# Fitting a nanobody to ADP-ribosylation/crystallin J1

How can a binder cover exposed aromatic rings and prolines while also satisfying the glutamates and backbone groups around them? This site on the bacterial protein ADP-ribosylation/crystallin J1 poses that problem: burying nonpolar surface is favorable, but polar groups stripped of water need new partners.

The target sequence is: MNTKTLYRPVGPRELKLIEESGWKAFPPRLPEQPIFYPVMNEEYAIQIARDWNVAASGSGFVTRFDVDAEFLIRYGEQVVGGNVHRELWVPAEELEEFNRHIVGSIEVTQSFFPSPEGAEQQSPGQATKERSPGEEVKDG

The starting nanobody is: QVQLQESGGGLVQAGGSLRLSCVASGRTISDDLAVWFRQAPGKERKFVAAILGGSTFYAESVKGRFTISRDNAKNTVHLQMNSLKPEDTAVYYCHSERRYRGESYWGKGTQVTVSS

Predicted starting complex, target first:
Amino acid sequence: MNTKTLYRPVGPRELKLIEESGWKAFPPRLPEQPIFYPVMNEEYAIQIARDWNVAASGSGFVTRFDVDAEFLIRYGEQVVGGNVHRELWVPAEELEEFNRHIVGSIEVTQSFFPSPEGAEQQSPGQATKERSPGEEVKDG
Amino acid sequence: QVQLQESGGGLVQAGGSLRLSCVASGRTISDDLAVWFRQAPGKERKFVAAILGGSTFYAESVKGRFTISRDNAKNTVHLQMNSLKPEDTAVYYCHSERRYRGESYWGKGTQVTVSS
Repeated sequence: MNTKTLYRPVGPRELKLIEESGWKAFPPRLPEQPIFYPVMNEEYAIQIARDWNVAASGSGFVTRFDVDAEFLIRYGEQVVGGNVHRELWVPAEELEEFNRHIVGSIEVTQSFFPSPEGAEQQSPGQATKERSPGEEVKDG
Repeated sequence: QVQLQESGGGLVQAGGSLRLSCVASGRTISDDLAVWFRQAPGKERKFVAAILGGSTFYAESVKGRFTISRDNAKNTVHLQMNSLKPEDTAVYYCHSERRYRGESYWGKGTQVTVSS
């Protein structure tokens, strides 16, 4: 079976739900977050986890997982900025099926926490802290 | 703050066409992921199409019949719907978000009814 490696930046609450799944599945989307965004390279996931998840949720984690490459043909690669900013757009109603095509376990490859001296120096841009795209399902 | 207003819905015979528009106010959404969803009576909201920059993505059920586009000068997203079928009958919602920024908005929806 051919697989494709994907990444997803997550906050601590989503990470806990992944752990509770036995490291096998991403949690369902909340209604206000109707698209699941796995990214295609670790550098992009690191940028989000370090720069957004830490500020929004107190910590950020990069997850890595492999997916059946034949299943992924249904999703086109989306380039959404510079060359490193490549991702897939998975509608929330398709996430349960997407999870069934994950091969092996979801792994944490990077972890980010606030610096003792400059915890608030990382800025998430102009976005509010009302919601996090990587933290959802039960955390709100 | 940001408001999204859909228009262009209505009653159309099967095989016909409609063009939906979603106009944003409050800020420019040219850098947002814009998405059309639809919800038939008694069913869950379902993805239709998405656009960001030059990238588009479509639900399988609408490929080849629907086209999403945007007019950044008018801060507007469109959905051209051709070859409409009764199963396309739904309220169509515009959604706009800055990915990984915690900022998203939904429109109020526009009714599309396709009669056989």

Every structure and binding outcome here comes from prediction, and none is measured. Numbering runs sequentially along each chain, without an antibody scheme.

At the start, the nanobody's CDR1 and CDR2 loops gather around target W89, CDR3 reaches target Y37 and I48, and framework aromatics cover target P34, I35 and P91. All mutations are in the binder, and each mutant is compared with the parent sequence, the best design so far.

## The W89 patch and the W52 edge

Binder F57 lies against target Y75, W89 and P91, while R101 grazes target W52. How does F to P at position 57, with R to I at position 101, look for binding?

Very poor; predicted binding deteriorates sharply. P57 meets target Q78 and W89 but leaves Y75 and P91, and binder F47 loses target I35. Removing a broad ring and constraining the backbone may both hurt, as may I101, though it still grazes W52.

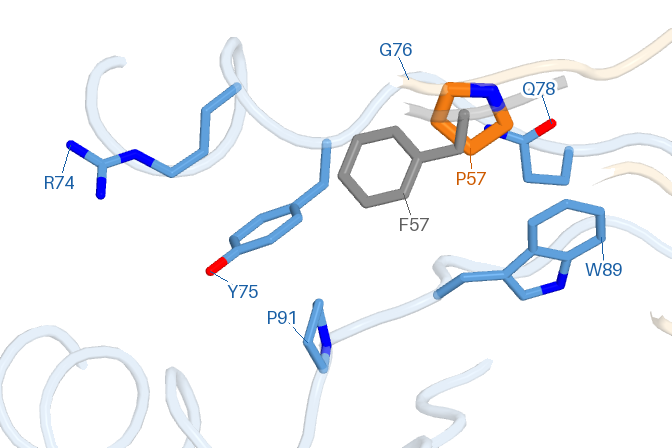
F to P at position 57, with the old side chain gray, the new one orange, and target residues including Y75, W89 and P91 blue. Only one of the repeated predictions is pictured each time, with dashes for its possible hydrogen bonds; the text follows the consensus of the predictions, so the two can differ.

Binder L33 rests on target Y37 and W89, and T56 brushes target Q78 and W89. Is L to I at position 33, with T to K at position 56, an upgrade?

Yes, a predicted upgrade, and this mutant becomes the parent sequence. Both new residues keep the old partners, so the contacts do not explain the gain or show which mutation supplies it.

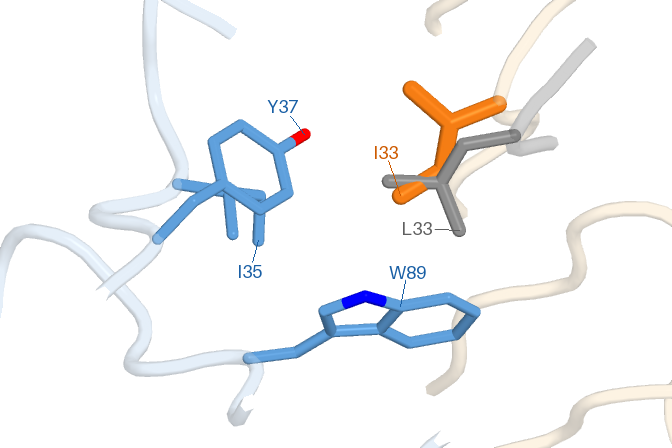
L to I at position 33, beside target I35, Y37 and W89.

Binder F57 still covers target Y75, W89 and P91, and R101 skims target W52. By your best estimate, does F to R at position 57, with R to F at position 101, strengthen, weaken or preserve binding?

It weakens binding, by this prediction. R57 keeps target Y75 and W89, hydrogen-bonds to the W89 backbone and forms a salt bridge with target E94, but gives up P91. F101 only skims target W52, and binder Y100 loses its contact with that ring. These losses may outweigh the new bonds and the added packing of binder E97 against target Y37.

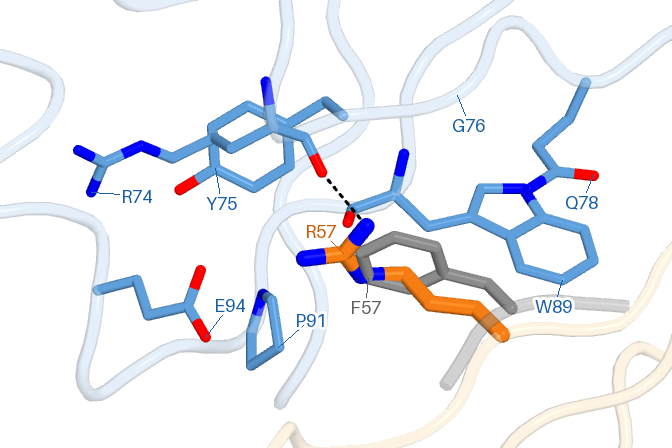
F to R at position 57, among target Y75, W89, P91 and E94.

Binder R101 lightly touches target W52, and S104 hydrogen-bonds to the backbone of target E32. True or false: R to F at position 101, with S to G at position 104, costs some binding?

True, and the predicted loss is large. The pose shifts: F101 settles against target W52 and binder R99 gains target V80, but binder Y100 loses W52 and G104 lacks the hydrogen bond. Both F101 mutants separate Y100 from W52, suggesting that phenylalanine disturbs this loop.

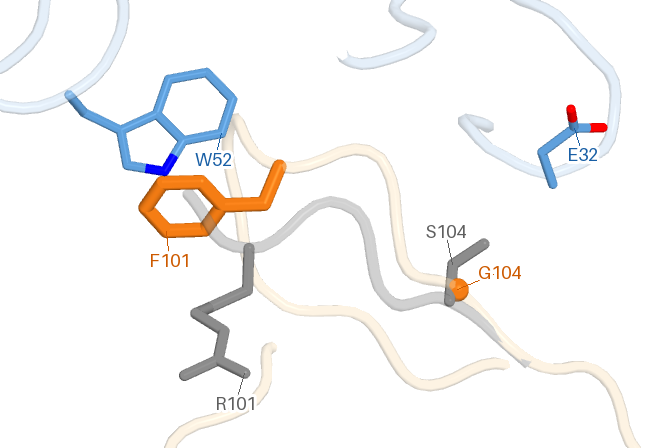
R to F at position 101 and S to G at position 104, near target E32 and W52, with the old binder laid onto the new pose.

Binder L52 contacts target V80 and W89, and F57 contacts target Y75, W89 and P91. How does L to Y at position 52, with F to R at position 57, look for binding?

Unremarkable, with predicted binding about unchanged, so the parent sequence stays. Both residues retain the old partners, and R57 adds a salt bridge to target E94. Binder E97 and R99 also gain packing on target Y37 and V80, respectively. The cost of taking polar groups out of water may offset these additions.

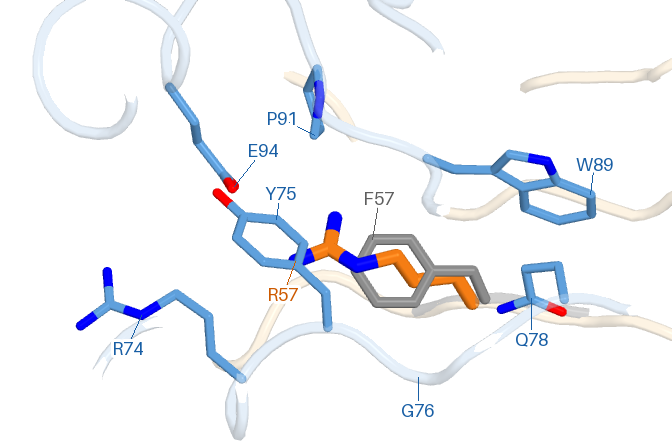
F to R at position 57, shown with target Y75, W89, P91 and E94.

Binder A34 has no consistent target contact, F57 covers target Y75, W89 and P91, and E97 now only brushes target P34 and Y37. Is A to K at position 34, with F to R at position 57 and E to S at position 97, an upgrade?

Yes, a computed upgrade, and all three mutations enter the parent sequence. The pose shifts, and R57 lies along target Y75 and W89, bonding to the W89 backbone and pairing with target E94. K34 finds no steady partner, and S97 grazes target Y37. Since earlier R57 mutants bring no gain, its companions probably matter, perhaps by removing negative charge and adding positive charge near an acidic site.

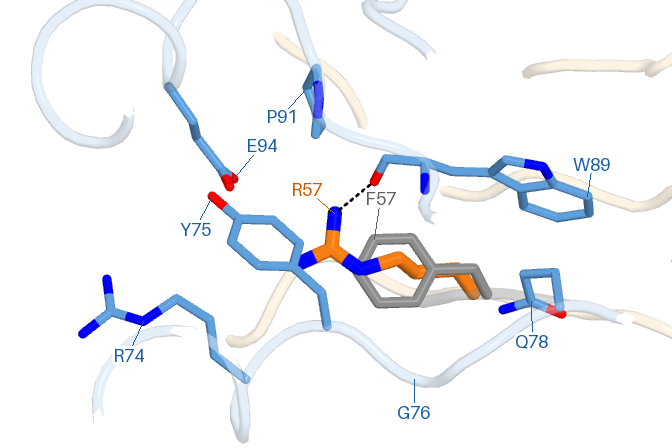
F to R at position 57, surrounded by target Y75, Q78, W89 and E94.

## Around Y37 and the CDR2 contacts

Binder S55 hydrogen-bonds to target Q78 and touches W89, while Y100 rests on target Y37 and I48 and bonds to the Y37 backbone. Would you expect S to A at position 55, with Y to P at position 100, to strengthen, weaken or preserve binding?

The prediction is a large weakening. A55 still contacts target Q78 and W89, and P100 keeps target I48, but both hydrogen bonds disappear. Losing the hydroxyls and the aromatic ring is a plausible cause, and proline may also distort CDR3.

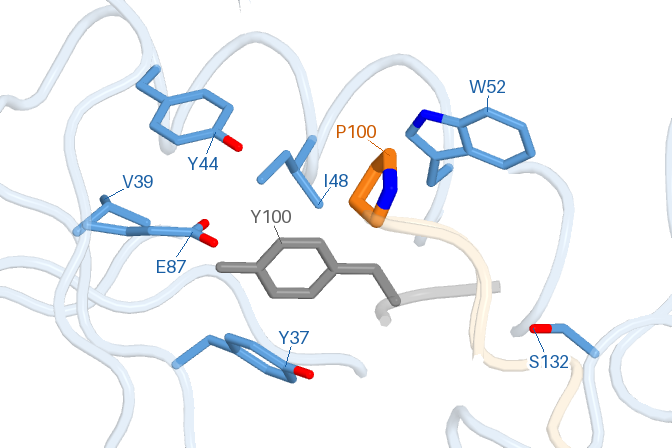
Y to P at position 100, near target Y37, Y44, I48 and W52.

Binder L52 sits against target V80 and W89, while R99 lies along target Y37 and V80 and forms a salt bridge with E87. True or false: L to I at position 52, with R to I at position 99, sacrifices binding?

True; predicted binding falls steeply, and no reliable pose emerges from which to read new contacts. Isoleucine offers neither arginine's reach nor its charge, making position 99 a reasonable suspect, though I52 could contribute.

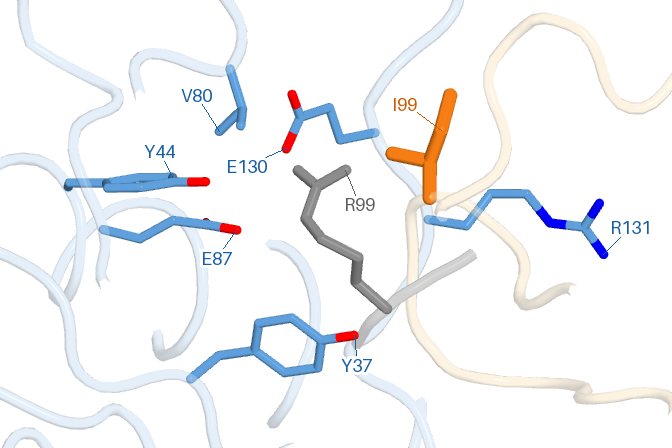
R to I at position 99, laid onto the earlier design's pose near target Y37, V80 and E87.

The parent sequence keeps L52 on target V80 and W89, S55 bonded to target Q78, and R99 paired with target E87. What is the outlook for L to M at position 52, S to Y at position 55 and R to I at position 99 together?

Very poor; computed binding deteriorates greatly, and the binder cannot be placed with confidence. Losing arginine again may explain it, but a bulky Y55 or flexible M52 could also interfere.

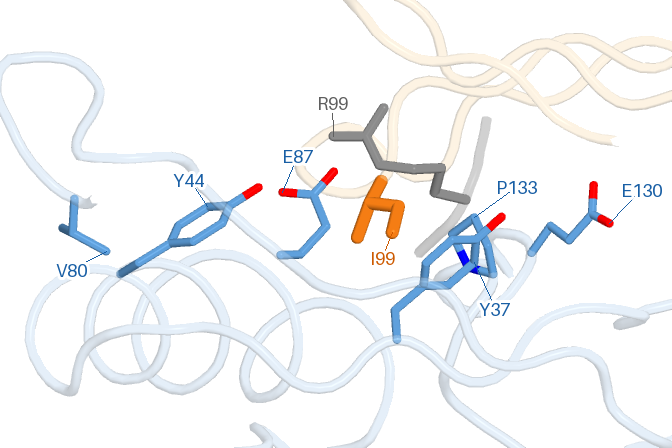
R to I at position 99, with target Y37, Y44, V80 and E87.

Binder R57 engages target Y75, W89 and E94, while R101 now has no stable contact. Is R to G at position 57, with R to H at position 101, an upgrade?

No, a predicted downgrade. G57 merely brushes target Q78 and W89, and H101 skims target W52, K138 and D139. Binder K63 gains a hydrogen bond to the backbone of target R74, apparently too little to replace the packing, backbone bond and salt bridge of R57.

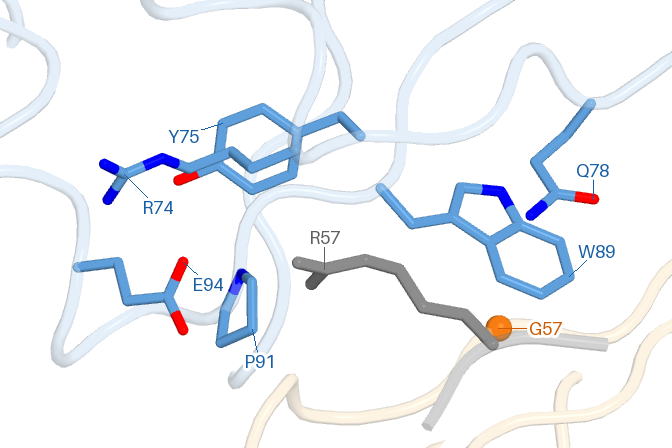
R to G at position 57, beside target Y75, Q78, W89 and E94.

## The rims at E32 and Q78

Binder L52 meets target V80 and W89, and S104 bonds to the backbone of target E32. What is your estimate for L to F at position 52, with S to V at position 104: stronger, weaker or preserved binding?

Much weaker, by this prediction, with no dependable pose. An earlier mutant tolerates a ring at position 52, so suspicion leans toward valine, which puts a branched nonpolar group where a hydroxyl meets backbone.

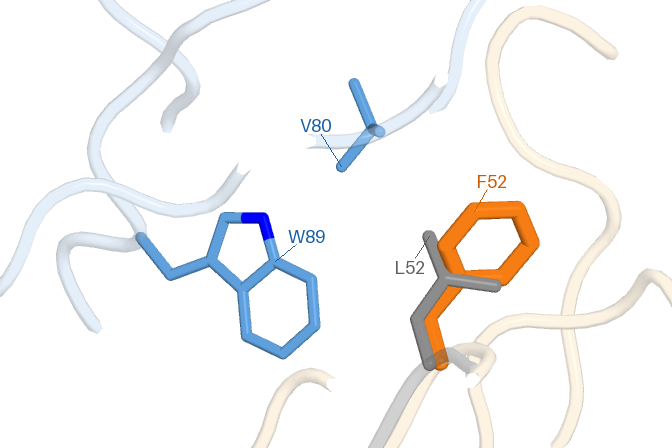
L to F at position 52, next to target V80 and W89.

Binder S55 touches target W89 and hydrogen-bonds to Q78, while S104 bonds to the target E32 backbone. True or false: S to Q at position 55, with S to G at position 104, costs binding?

False; the mutant gains predicted binding and becomes the parent sequence. Q55 keeps target Q78 and W89 and reaches V79, bonding to its backbone. G104 only grazes target E32 and Q33, but binder H95 now bonds to the E32 backbone. Glutamine's reach probably helps while H95 compensates for the serine. G104 is thus acceptable here, which points to F101 or the different context in its earlier loss.

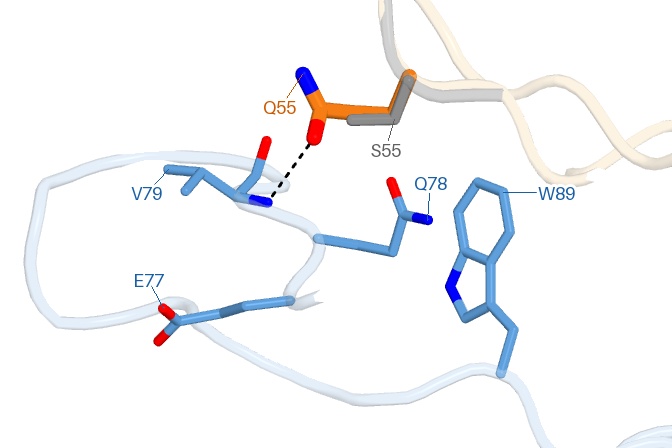
S to Q at position 55, alongside target E77, Q78, V79 and W89.

Binder R99 rests on target Y37, hydrogen-bonds to Y44 and pairs with E87; G104 skims target E32 and Q33; and Y105 has no steady partner. How do R to Y at position 99, G to D at position 104 and Y to D at position 105 look together?

Very poor; modelled binding drops sharply, and the pose is unresolved. Tyrosine cannot replace the salt bridge, and the new aspartates may be repelled by the target's glutamates.

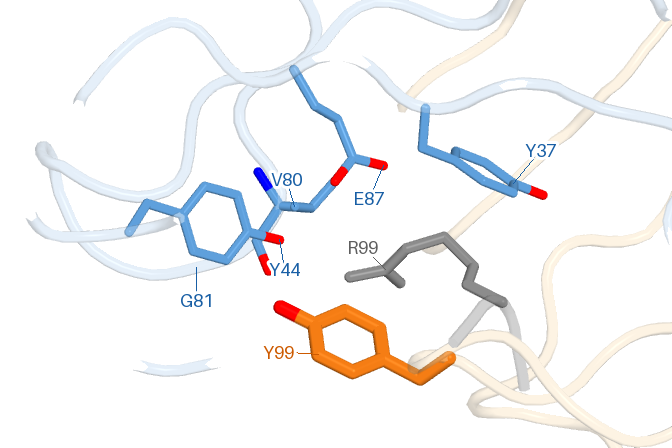
R to Y at position 99, overlaid on the earlier design's pose with target Y37, Y44 and E87.

Binder I33 lies against target Y37 and W89, and G104 brushes target E32 and Q33. Is I to V at position 33, with G to Q at position 104, an upgrade?

No, a large predicted downgrade, without a trustworthy pose. Valine may leave a gap against the target's rings, glutamine may crowd its backbone, or both.

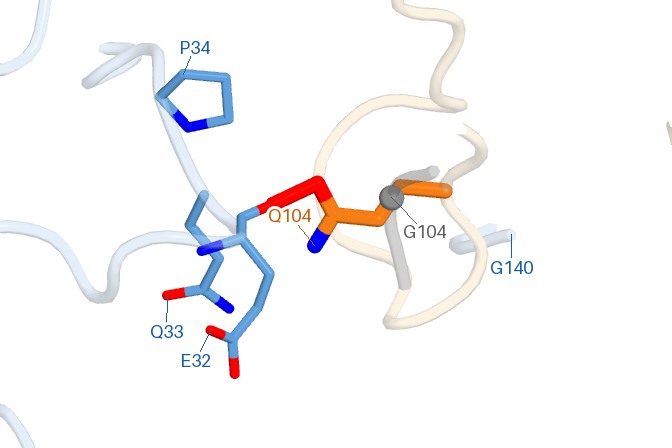
G to Q at position 104, near target E32, Q33 and P34.

Binder L52 covers target V80 and W89, Q55 engages target Q78, V79 and W89, and G104 grazes target E32 and Q33. Do L to Y at position 52, Q to H at position 55 and G to Q at position 104 strengthen, weaken or preserve binding?

They weaken it greatly, by this prediction, and the binder's placement is uncertain. Because Y52 is tolerated earlier, likelier causes are crowding by Q104 or histidine failing to reproduce the bond to target V79.

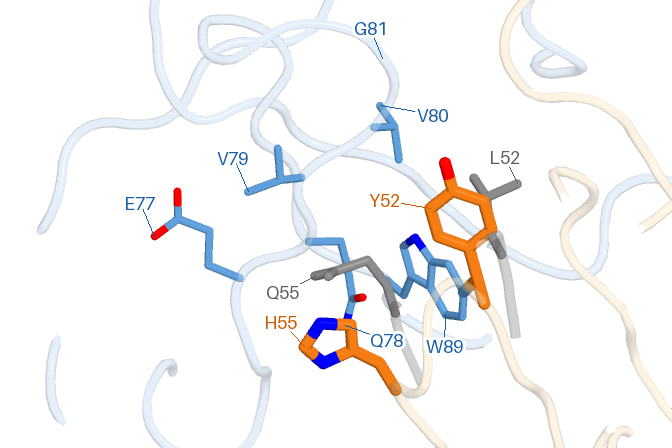
Q to H at position 55 and L to Y at position 52, with target Q78, V79, V80 and W89.

## CDR3 at Y44 and E87

Binder I51 lightly touches target W89, S97 skims target Y37, and R99 engages target Y37, Y44 and E87. True or false: I to V at position 51, S to M at position 97 and R to S at position 99 together cost binding?

True, much predicted binding is lost, and no convincing pose remains. Serine is short and uncharged, so it probably leaves target E87 without its partner, although the other mutations may share the blame.

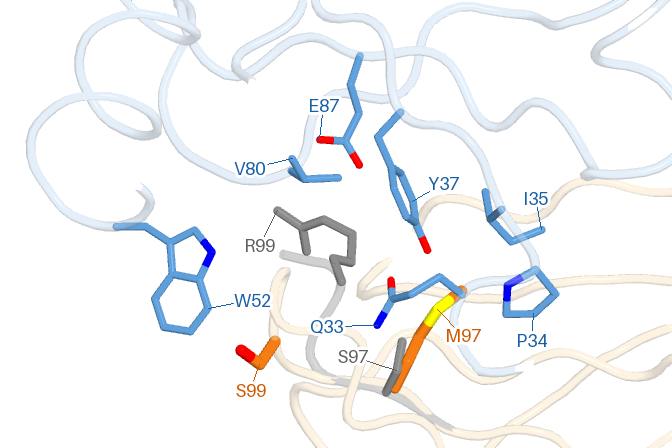
R to S at position 99 and S to M at position 97, laid onto the earlier design's pose near target P34, Y37 and E87.

Binder K56 bonds through its backbone to target Q78, R99 holds target Y37, Y44 and E87, and R101 now rests on target W52. How do K to N at position 56, R to M at position 99 and R to I at position 101 look for binding?

Very poor; expected binding deteriorates greatly, with no reliable pose. Methionine resembles arginine's long stem but lacks its charged tip, suggesting that packing alone is insufficient at position 99. The accompanying mutations leave that unproven.

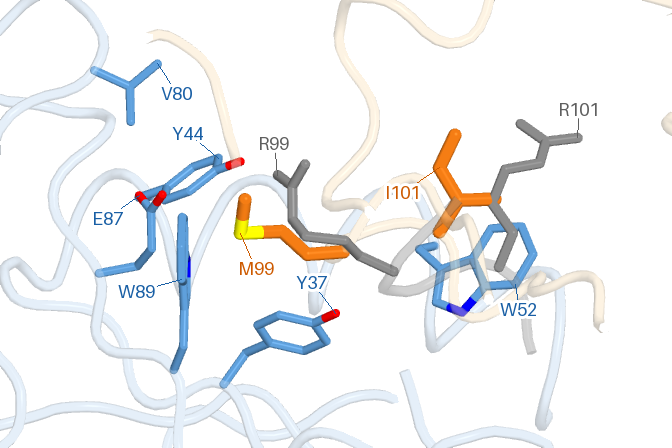
R to M at position 99 and R to I at position 101, among target Y37, Y44, W52 and E87.

## The whole interface

The best design is the mutant that introduces Q55 and G104, and it also carries I33, K34, K56, R57 and S97. Its predicted binding is far better than that of the starting nanobody, and its interface is modelled with confidence.

Its sequence is: QVQLQESGGGLVQAGGSLRLSCVASGRTISDDIKVWFRQAPGKERKFVAAILGGQKRYAESVKGRFTISRDNAKNTVHLQMNSLKPEDTAVYYCHSSRRYRGEGYWGKGTQVTVSS

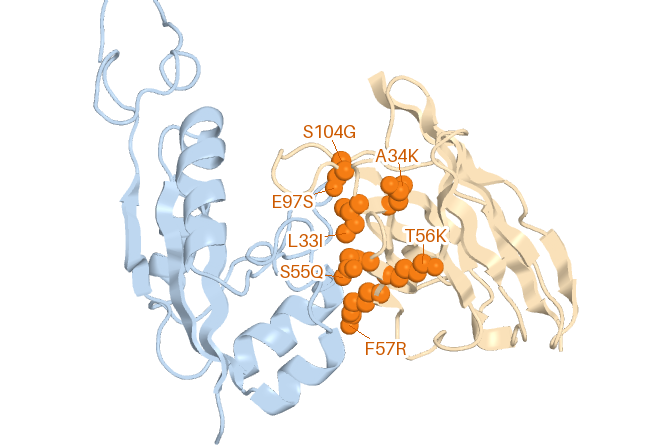
The final complex, with the target pale blue, the binder pale orange, and side chains that differ from the start as orange spheres.

What does this target want from a binder? The predictions favor a nonpolar center, with binder I33, A50 and L52 around target W89, F47 on target I35 and P91, and F37, H95 and W106 on target P34. Binder Y100 adds a ring against target I48 and W52.

Around that center, they favor long polar side chains that both pack and bond: glutamine at position 55 for the backbone of target V79, arginine at 57 for target Y75, W89 and E94, and arginine at 99 for target Y37, Y44 and E87. R57 accompanies a gain only when introduced with K34 and S97.

The predictions discourage replacing binder R99 or R101, placing proline at position 57 or 100, shrinking position 57 to glycine, or putting anything larger than serine at position 104. Every mutant combines mutations, so these preferences are inferences, firmest where they recur: keep the arginines at positions 99 and 101, and keep position 104 small.